The surface this antibody covers is mostly helical, with a patch of hydrophobic side chains, several acidic ones, and loop residues from both ends of the chain. It belongs to a Crp-like helix-turn-helix protein from Rhizobiaceae.

Target: MTRFAMTETALIERLRSLKSKPEMTINLVDIFGPLAALNFSQDEAGAVLRALEQDGIISFTTGNRIRINKPLPA

Starting antibody Fv: VH: EVQLVQSGAEVKKPGESLKISCKGSGYILNDYAFGWVRQMPGKGLEWMGMIDPGFSEIRYSPSFQGQVTISADKSITTAYLQWSSLKASDTAMYYCARLRQRITARALDPWGQGTLVTVSS VL: DIVMTQTPLSSPVTLGQPASISCRSSQSLLSSDGNTYLSWLQQRPGQPPRLLIYKVSNRDSGVPDRFSGSGAGTDFTLKISRVEAEDVGVYYCMQLTQFPLTFGGGTKVEIK

A model of the two together, with the target as the first chain:
Amino acid sequence: MTRFAMTETALIERLRSLKSKPEMTINLVDIFGPLAALNFSQDEAGAVLRALEQDGIISFTTGNRIRINKPLPA
Amino acid sequence: EVQLVQSGAEVKKPGESLKISCKGSGYILNDYAFGWVRQMPGKGLEWMGMIDPGFSEIRYSPSFQGQVTISADKSITTAYLQWSSLKASDTAMYYCARLRQRITARALDPWGQGTLVTVSS
Amino acid sequence: DIVMTQTPLSSPVTLGQPASISCRSSQSLLSSDGNTYLSWLQQRPGQPPRLLIYKVSNRDSGVPDRFSGSGAGTDFTLKISRVEAEDVGVYYCMQLTQFPLTFGGGTKVEIK
Repeated sequence: MTRFAMTETALIERLRSLKSKPEMTINLVDIFGPLAALNFSQDEAGAVLRALEQDGIISFTTGNRIRINKPLPA
Repeated sequence: EVQLVQSGAEVKKPGESLKISCKGSGYILNDYAFGWVRQMPGKGLEWMGMIDPGFSEIRYSPSFQGQVTISADKSITTAYLQWSSLKASDTAMYYCARLRQRITARALDPWGQGTLVTVSS
Repeated sequence: DIVMTQTPLSSPVTLGQPASISCRSSQSLLSSDGNTYLSWLQQRPGQPPRLLIYKVSNRDSGVPDRFSGSGAGTDFTLKISRVEAEDVGVYYCMQLTQFPLTFGGGTKVEIK
């Protein structure tokens, strides 16, 4: 499994643990902090977040937050 | 849209060095990696290895470990495949392809047009 | 390394008739994440490979619906429901479940 895929799995699991649903907003601190504790850097997590944005699953909003726009991938 | 454009065909002699390139364009985002695939004349496809510049990750197929060097220049979205000393058996078509790493869409797509390398005395 | 075995090696087909290509892996392609990372590629004469199908059965954008993929575990099939002249070429399966990535030996589809 590539480093990207490991980071994606961890980030999606984090979003699930936050009970993320469409229309919710989430502070990036609540993503980057826990992923850093698992040794995933902010650059790595950021790359995955931009991939999720490209898919339309999230968007970046003001206040250092993301909005969930679609259900998370399985 | 993502496109991969490879450097032109090469005619070399055994013992010479060579570095070929694969330049990506379009929506090149952080979920891309470059894969290299060899196709010897009249033969099938062989995985050589990959580089993910965004994660500083390089992986070689065991058959190619130590035989080639895979590298990239992230600033120009370009991957490279390099030999320090070519052999006649290196004569082949070399393809690059984007390795999609997503759990939703893992695949090699798109592919470059190929670089024909001919090594002969 | 996961060995990928394709049959037949050559598949001459009458225009408009179906073609079926088999791919077998030496071990299960089911990943621990529950996904099966099996792709089918088409290589037309003189061209680079082209993605047809990913994750067993998902057609890539722009791939005609006469192409379909199926299978699970170690046994996979690519079907072309009605072969057209443009379908001539070599078809490869490949697995992306574990490194190194590996390809089947190819199946040549040609019009008889």

Numbering runs sequentially along each chain, rather than following an antibody scheme. All structures and binding effects here are computed estimates that experiments would have to confirm.

Problem: Would you expect heavy-chain Ile28 to Thr and light-chain Phe99 to Leu to destabilise the complex? Ile28 has no steady contact, while Phe99 rests against target Thr2.

Solution: No, the complex is likely stabilised, and this variant becomes the current lead. Thr28 grazes target Gln54, and Leu99 grazes target Met1 and Thr2. Heavy-chain Met50 gains contact with target Thr2, while heavy-chain Asn30 loses its hydrogen bond to target Arg50. These mixed changes don't clearly explain the gain.

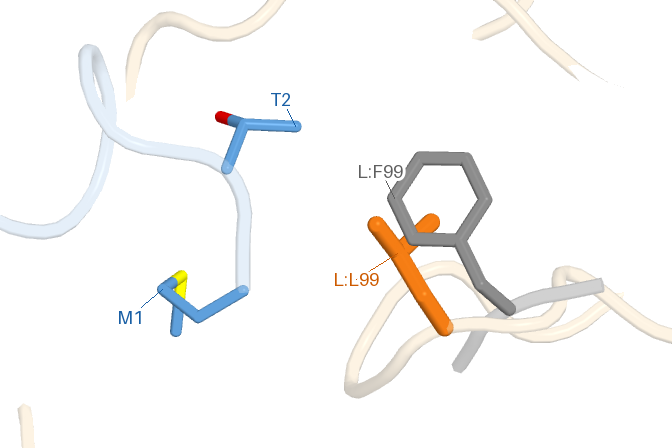
Light-chain Phe99 to Leu beside target Met1 and Thr2, with the old side chain gray, the new one orange and the target blue. Here and below, any dashes link polar atoms that lie close in one sampled model; the text counts only contacts that most of the models share.

Problem: Are heavy-chain Arg59 to Ser and Arg106 to Ile worth making? Arg59 hydrogen-bonds to the backbone of target Met1, and Arg106 brushes target Met1 and Ala5.

Solution: Probably not; binding is predicted to fall sharply. No reliable pose emerges, but serine is probably too short to reach that backbone.

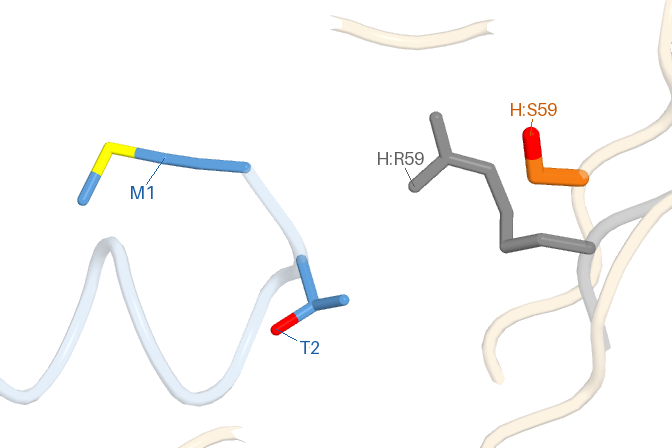
Heavy-chain Arg59 to Ser beside target Met1 and Thr2.

Problem: How would binding shift with heavy-chain Phe55 to Tyr and Glu57 to Ser? Phe55 nestles among target Arg3, Phe4, Glu44 and Ala47. Glu57 touches target Thr2 and hydrogen-bonds to the target's Arg3 backbone.

Solution: It would likely weaken greatly, and the antibody cannot be placed with confidence. Burying a hydroxyl may be costly, or the short serine may forfeit the hydrogen bond.

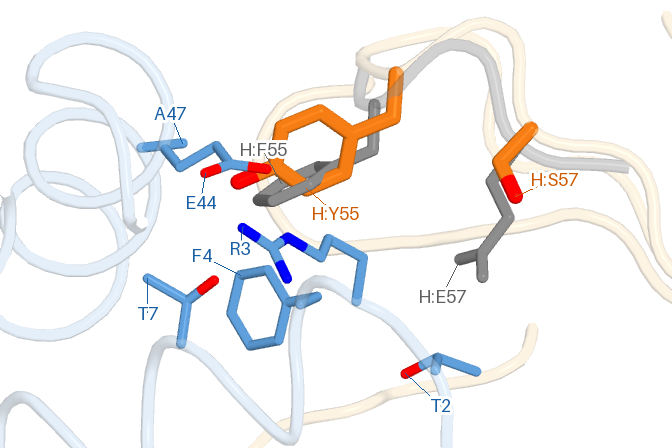
Heavy-chain Phe55 to Tyr and Glu57 to Ser, overlaid on the earlier pose near target Arg3, Phe4 and Glu44.

Problem: Do heavy-chain Phe55 to Pro and light-chain Gln98 to Asn hurt binding? Phe55 occupies that same niche, while Gln98 only skims target Met1.

Solution: Yes, predicted binding suffers badly, leaving no dependable pose. Proline removes the aromatic ring and could distort the CDR-H2 loop that carries it.

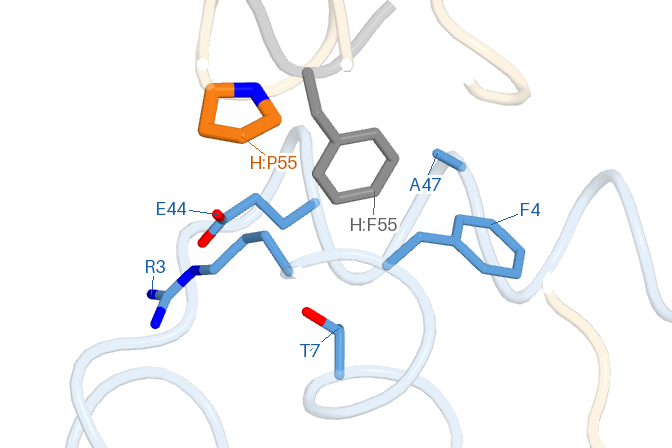
Heavy-chain Phe55 to Pro among target Arg3, Phe4, Glu44 and Ala47.

Problem: Would heavy-chain Asp31 to Trp and Arg106 to Leu destabilise the complex? Asp31 lies against target Phe4, and Arg106 lightly touches target Met1 and Ala5.

Solution: Yes, it is likely much less stable. The pose is uncertain, but tryptophan may be too bulky, or arginine's charge may matter near this acidic surface.

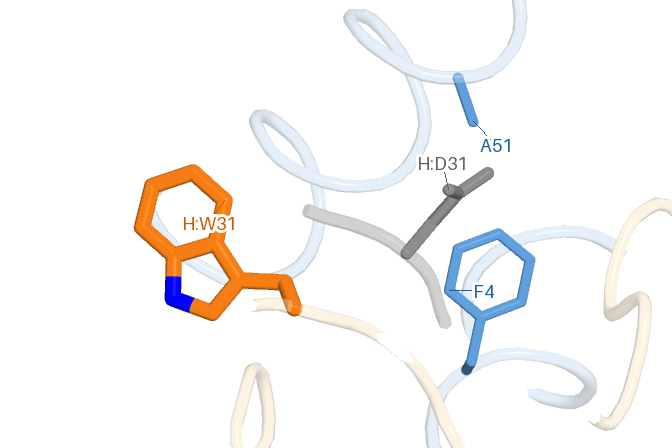
Heavy-chain Asp31 to Trp, overlaid on the earlier pose near target Phe4 and Ala51.

Problem: Is it worth swapping heavy-chain Leu29 to Ser and light-chain Asp33 to Thr? Leu29 has no lasting contact in the current lead, and Asp33 grazes target Thr9 and Ala74.

Solution: Not for binding; little change is expected, so the current lead stays. Ser29 brushes target Arg50, Thr33 keeps the same faint contacts, and heavy-chain Thr28 gains a hydrogen bond to target Gln54. Both swapped positions appear peripheral.

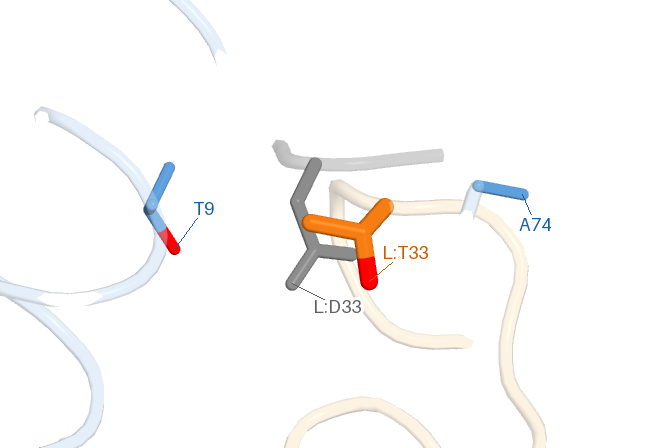
Light-chain Asp33 to Thr beside target Thr9 and Ala74.

Problem: How would binding respond to heavy-chain Arg102 to Tyr and light-chain Ser31 to Asn? Arg102 forms salt bridges with target Glu8 and Asp55, contacts target Phe4, Ala51 and Leu52, and hydrogen-bonds to that alanine's backbone. Ser31 has no steady partner.

Solution: It would likely weaken severely, with no convincing pose. Tyrosine cannot form those salt bridges, making it the likelier culprit.

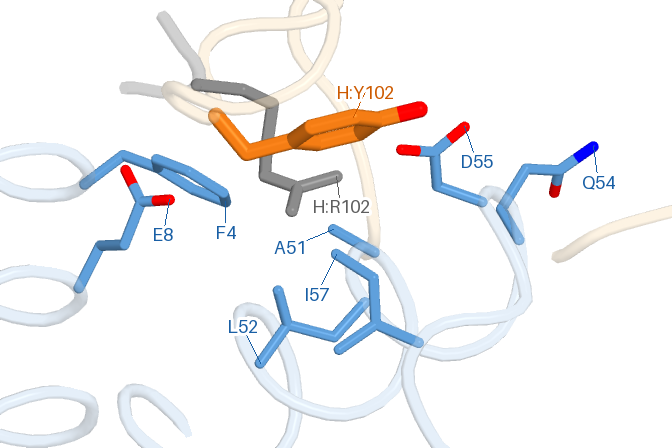
Heavy-chain Arg102 to Tyr near target Phe4, Glu8, Ala51 and Asp55.

Problem: Does pairing heavy-chain Phe55 to Met with light-chain Leu99 to Ala hurt binding? Phe55 meets target Arg3, Phe4, Glu44 and Ala47, while Leu99 skims target Met1 and Thr2.

Solution: Yes, a large loss is predicted, and the pose is unresolved. Flexible methionine may replace a flat ring poorly, though the smaller alanine could contribute.

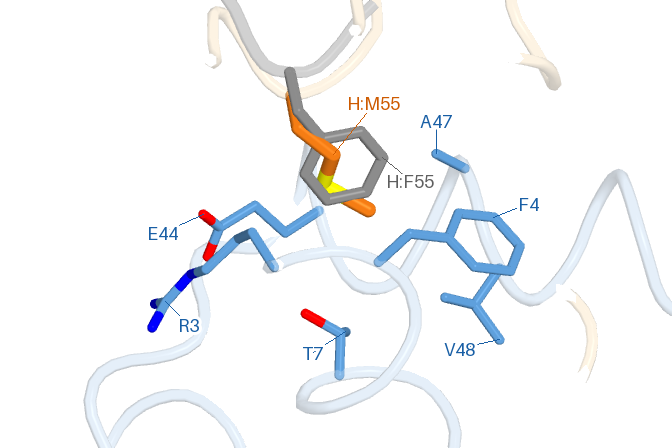
Heavy-chain Phe55 to Met among target Arg3, Phe4, Glu44 and Ala47.

Problem: Would you expect heavy-chain Asn30 to Thr and Asp31 to Glu to destabilise the complex? In CDR-H1, Asn30 grazes target Arg50 and Asp31 leans on target Phe4.

Solution: No, it is likely stabilised, and both swaps join the current lead. Thr30 settles against target Arg50 and Ala51 and hydrogen-bonds to target Gln54, while Glu31 has no steady contact. Heavy-chain Arg102 also packs against target Glu8. Threonine's snugger fit may explain the gain, but neither swap is tested alone.

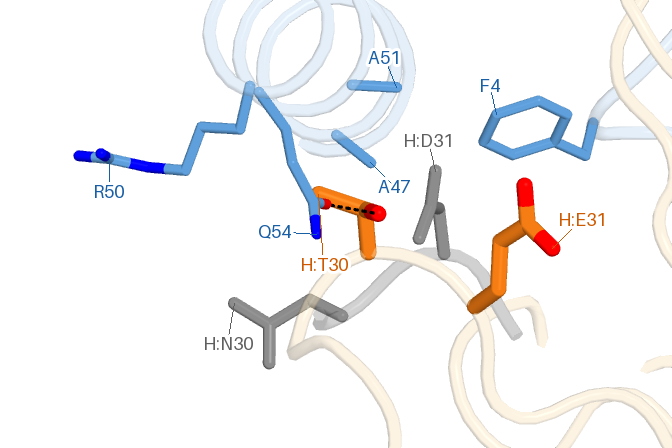
Heavy-chain Asn30 to Thr and Asp31 to Glu near target Phe4, Arg50, Ala51 and Gln54.

Problem: Are heavy-chain Phe55 to Arg and light-chain Thr97 to Phe worthwhile? Phe55 sits against target Arg3, Phe4, Glu44 and Ala47, and Thr97 just reaches target Met1.

Solution: Probably not; predicted binding drops steeply, without a trustworthy pose. Although target Glu44 offers an opposite charge, arginine may fit badly beside target Arg3. The added light-chain bulk could also interfere.

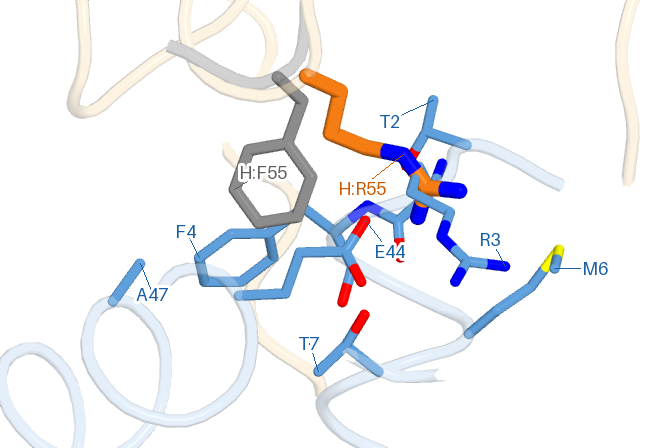
Heavy-chain Phe55 to Arg, overlaid on the earlier pose near target Arg3, Phe4 and Glu44.

Problem: How would binding shift with light-chain Asp33 to Tyr and Leu99 to Phe? Asp33 brushes target Thr9 and Ala74, and Leu99 now rests on target Met1.

Solution: It would likely weaken greatly. Tyr33 touches and hydrogen-bonds to target Thr9, Phe99 meets target Thr2, and heavy-chain Arg100 gains a salt bridge to target Asp55. However, heavy-chain Thr30 loses target Arg50 and Gln54, and heavy-chain Arg106 loses its packing against target Met1. The larger rings may disturb more than they add.

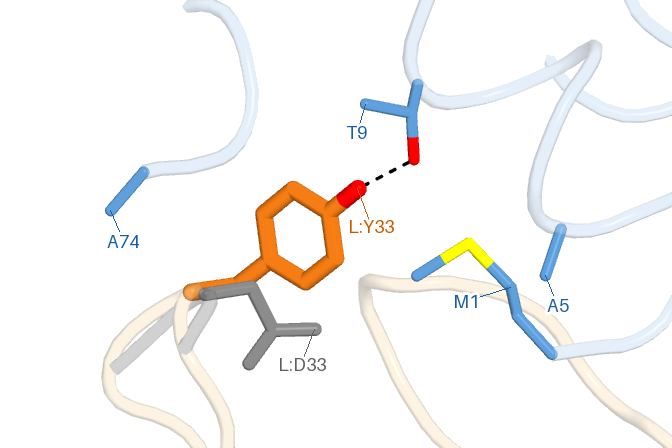
Light-chain Asp33 to Tyr near target Thr9 and Ala74, with the old binder overlaid on the new pose.

Problem: Do heavy-chain Arg59 to Val and Gln101 to Thr hurt binding? Arg59 bonds to the target's Met1 backbone. Gln101 lies against target Thr2 and Phe4, hydrogen-bonding to the former.

Solution: Yes, modelled binding is far worse, and no clear pose forms. Both replacements are probably too short to preserve those bonds.

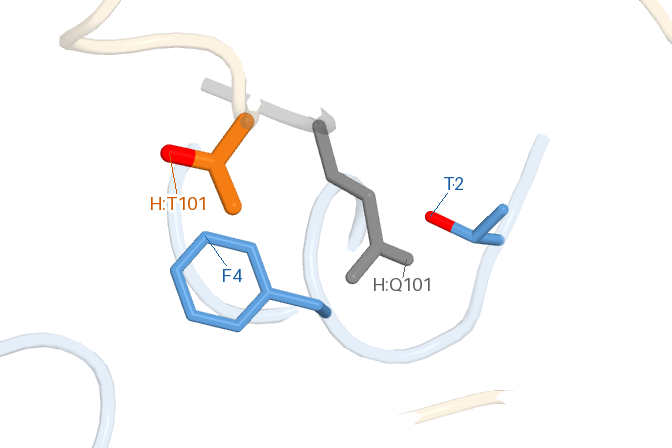
Heavy-chain Gln101 to Thr, overlaid on the earlier pose beside target Thr2 and Phe4.

Problem: Would heavy-chain Ala105 to Ser and light-chain Asp60 to Phe destabilise the complex? Neither original residue steadily touches the target.

Solution: No, the complex is likely stabilised, and this variant becomes the current lead. Neither new residue makes steady contact, and heavy-chain Thr30 loses its hydrogen bond to target Gln54, so the contacts don't explain the gain.

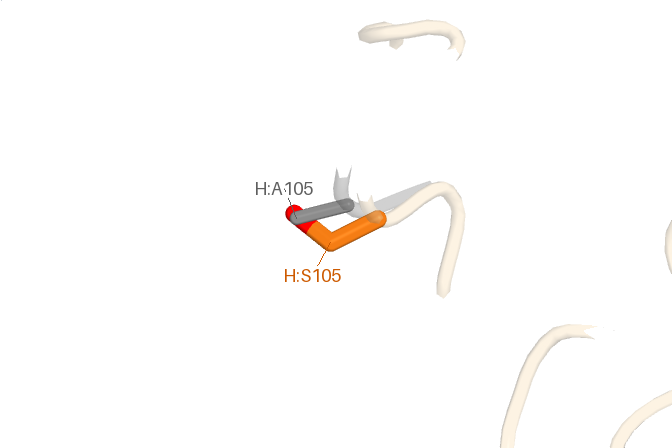
Heavy-chain Ala105 to Ser, with no target residue close enough to draw.

Problem: Is heavy-chain Phe55 to Tyr with Arg59 to Lys worth trying? Phe55 still contacts target Arg3, Phe4, Glu44 and Ala47, and Arg59 holds the target's Met1 backbone.

Solution: Probably not; binding is predicted to fall a long way. Tyr55 loses target Ala47 while keeping the other neighbours, and Lys59 has no lasting contact. Even conservative swaps seem to upset the geometry here.

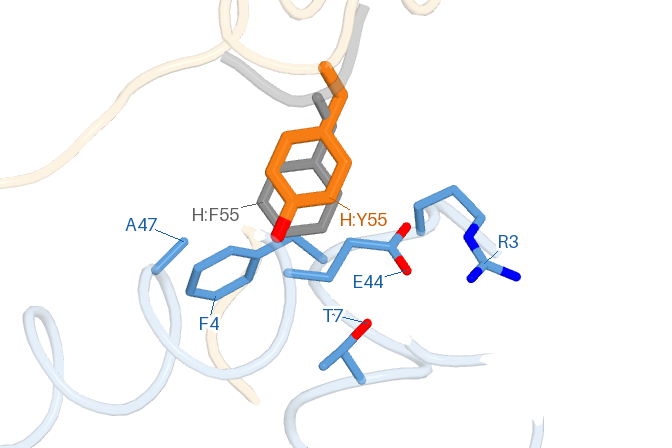
Heavy-chain Phe55 to Tyr among target Arg3, Phe4, Glu44 and Ala47.

Problem: How would binding change with heavy-chain Glu31 to Leu and light-chain Leu99 to Phe? Glu31 now touches target Phe4, and Leu99 sits against target Met1 and Thr2.

Solution: It would likely become much weaker. The pose shifts: Leu31 meets target Arg3, Phe4 and Glu44, heavy-chain Phe55 loses the latter two, and Phe99 has no steady contact. Despite new hydrogen bonds elsewhere, leucine may be competing for Phe55's niche.

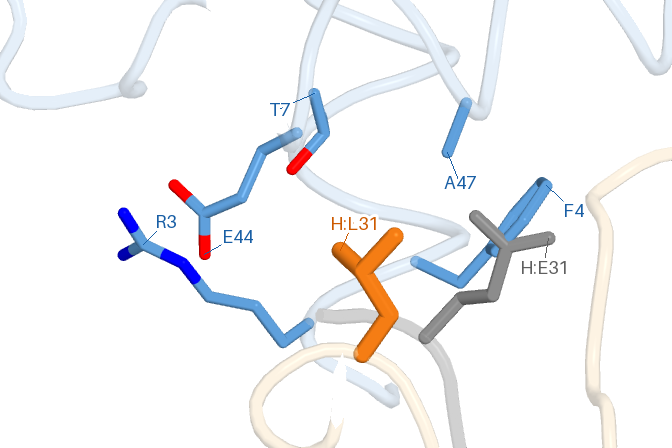
Heavy-chain Glu31 to Leu near target Arg3, Phe4 and Glu44, with the old binder overlaid on the new pose.

Problem: Do heavy-chain Glu31 to Ser and Arg106 to Met hurt binding? The original residues lean on target Phe4 and Met1, respectively.

Solution: Yes, a heavy loss is predicted. Ser31 keeps target Phe4, but Met106 only grazes target Ala5. Among other changes, heavy-chain Arg59 loses its bond to target Met1 and heavy-chain Glu57 leaves target Thr2, suggesting a looser grip on the target's N-terminus.

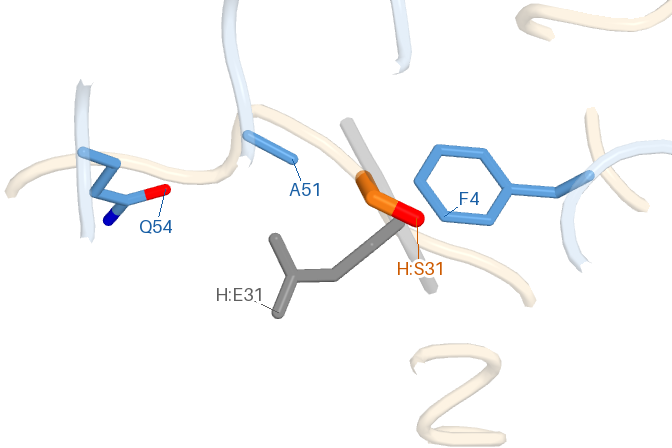
Heavy-chain Glu31 to Ser near target Phe4, Ala51 and Gln54.

Problem: Would you expect heavy-chain Glu57 to Asn and Arg59 to Trp to destabilise the complex? The originals hydrogen-bond to the target backbone at Arg3 and Met1, respectively.

Solution: Yes, it is likely strongly destabilised, with no reliable pose. Shorter asparagine and rigid tryptophan probably cannot reproduce those bonds.

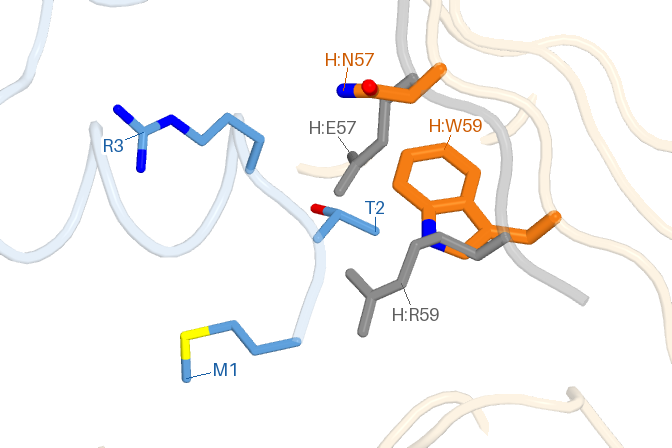
Heavy-chain Glu57 to Asn and Arg59 to Trp beside target Met1, Thr2 and Arg3.

The best design carries heavy-chain Ile28 to Thr, Asn30 to Thr, Asp31 to Glu and Ala105 to Ser, plus light-chain Asp60 to Phe and Phe99 to Leu. It is predicted to bind far better than the start, with moderate confidence in its interface.

Final sequence: VH: EVQLVQSGAEVKKPGESLKISCKGSGYTLTEYAFGWVRQMPGKGLEWMGMIDPGFSEIRYSPSFQGQVTISADKSITTAYLQWSSLKASDTAMYYCARLRQRITSRALDPWGQGTLVTVSS VL: DIVMTQTPLSSPVTLGQPASISCRSSQSLLSSDGNTYLSWLQQRPGQPPRLLIYKVSNRFSGVPDRFSGSGAGTDFTLKISRVEAEDVGVYYCMQLTQLPLTFGGGTKVEIK

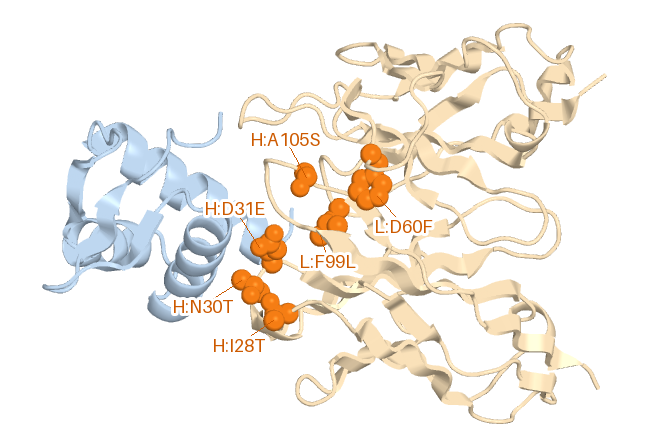
The final complex, with the target pale blue, the binder pale orange and changed side chains as orange spheres.

The predictions favor a binder that grips the target's N-terminus and surrounds its Phe4. On the heavy chain, that means a plain aromatic ring at Phe55, long hydrogen-bonding side chains at Glu57, Arg59 and Gln101, and Arg106 against target Met1. Heavy-chain Arg102 supplies the positive charge for target Glu8 and Asp55.

Around that core, they favor compact threonines at heavy-chain 28 and 30, glutamate at heavy-chain 31 and leucine at light-chain 99. They disfavor shortening the core's polar side chains, replacing heavy-chain Phe55 or placing large hydrophobic residues at heavy-chain 31. Because every variant pairs two swaps, each single-position preference remains an inference.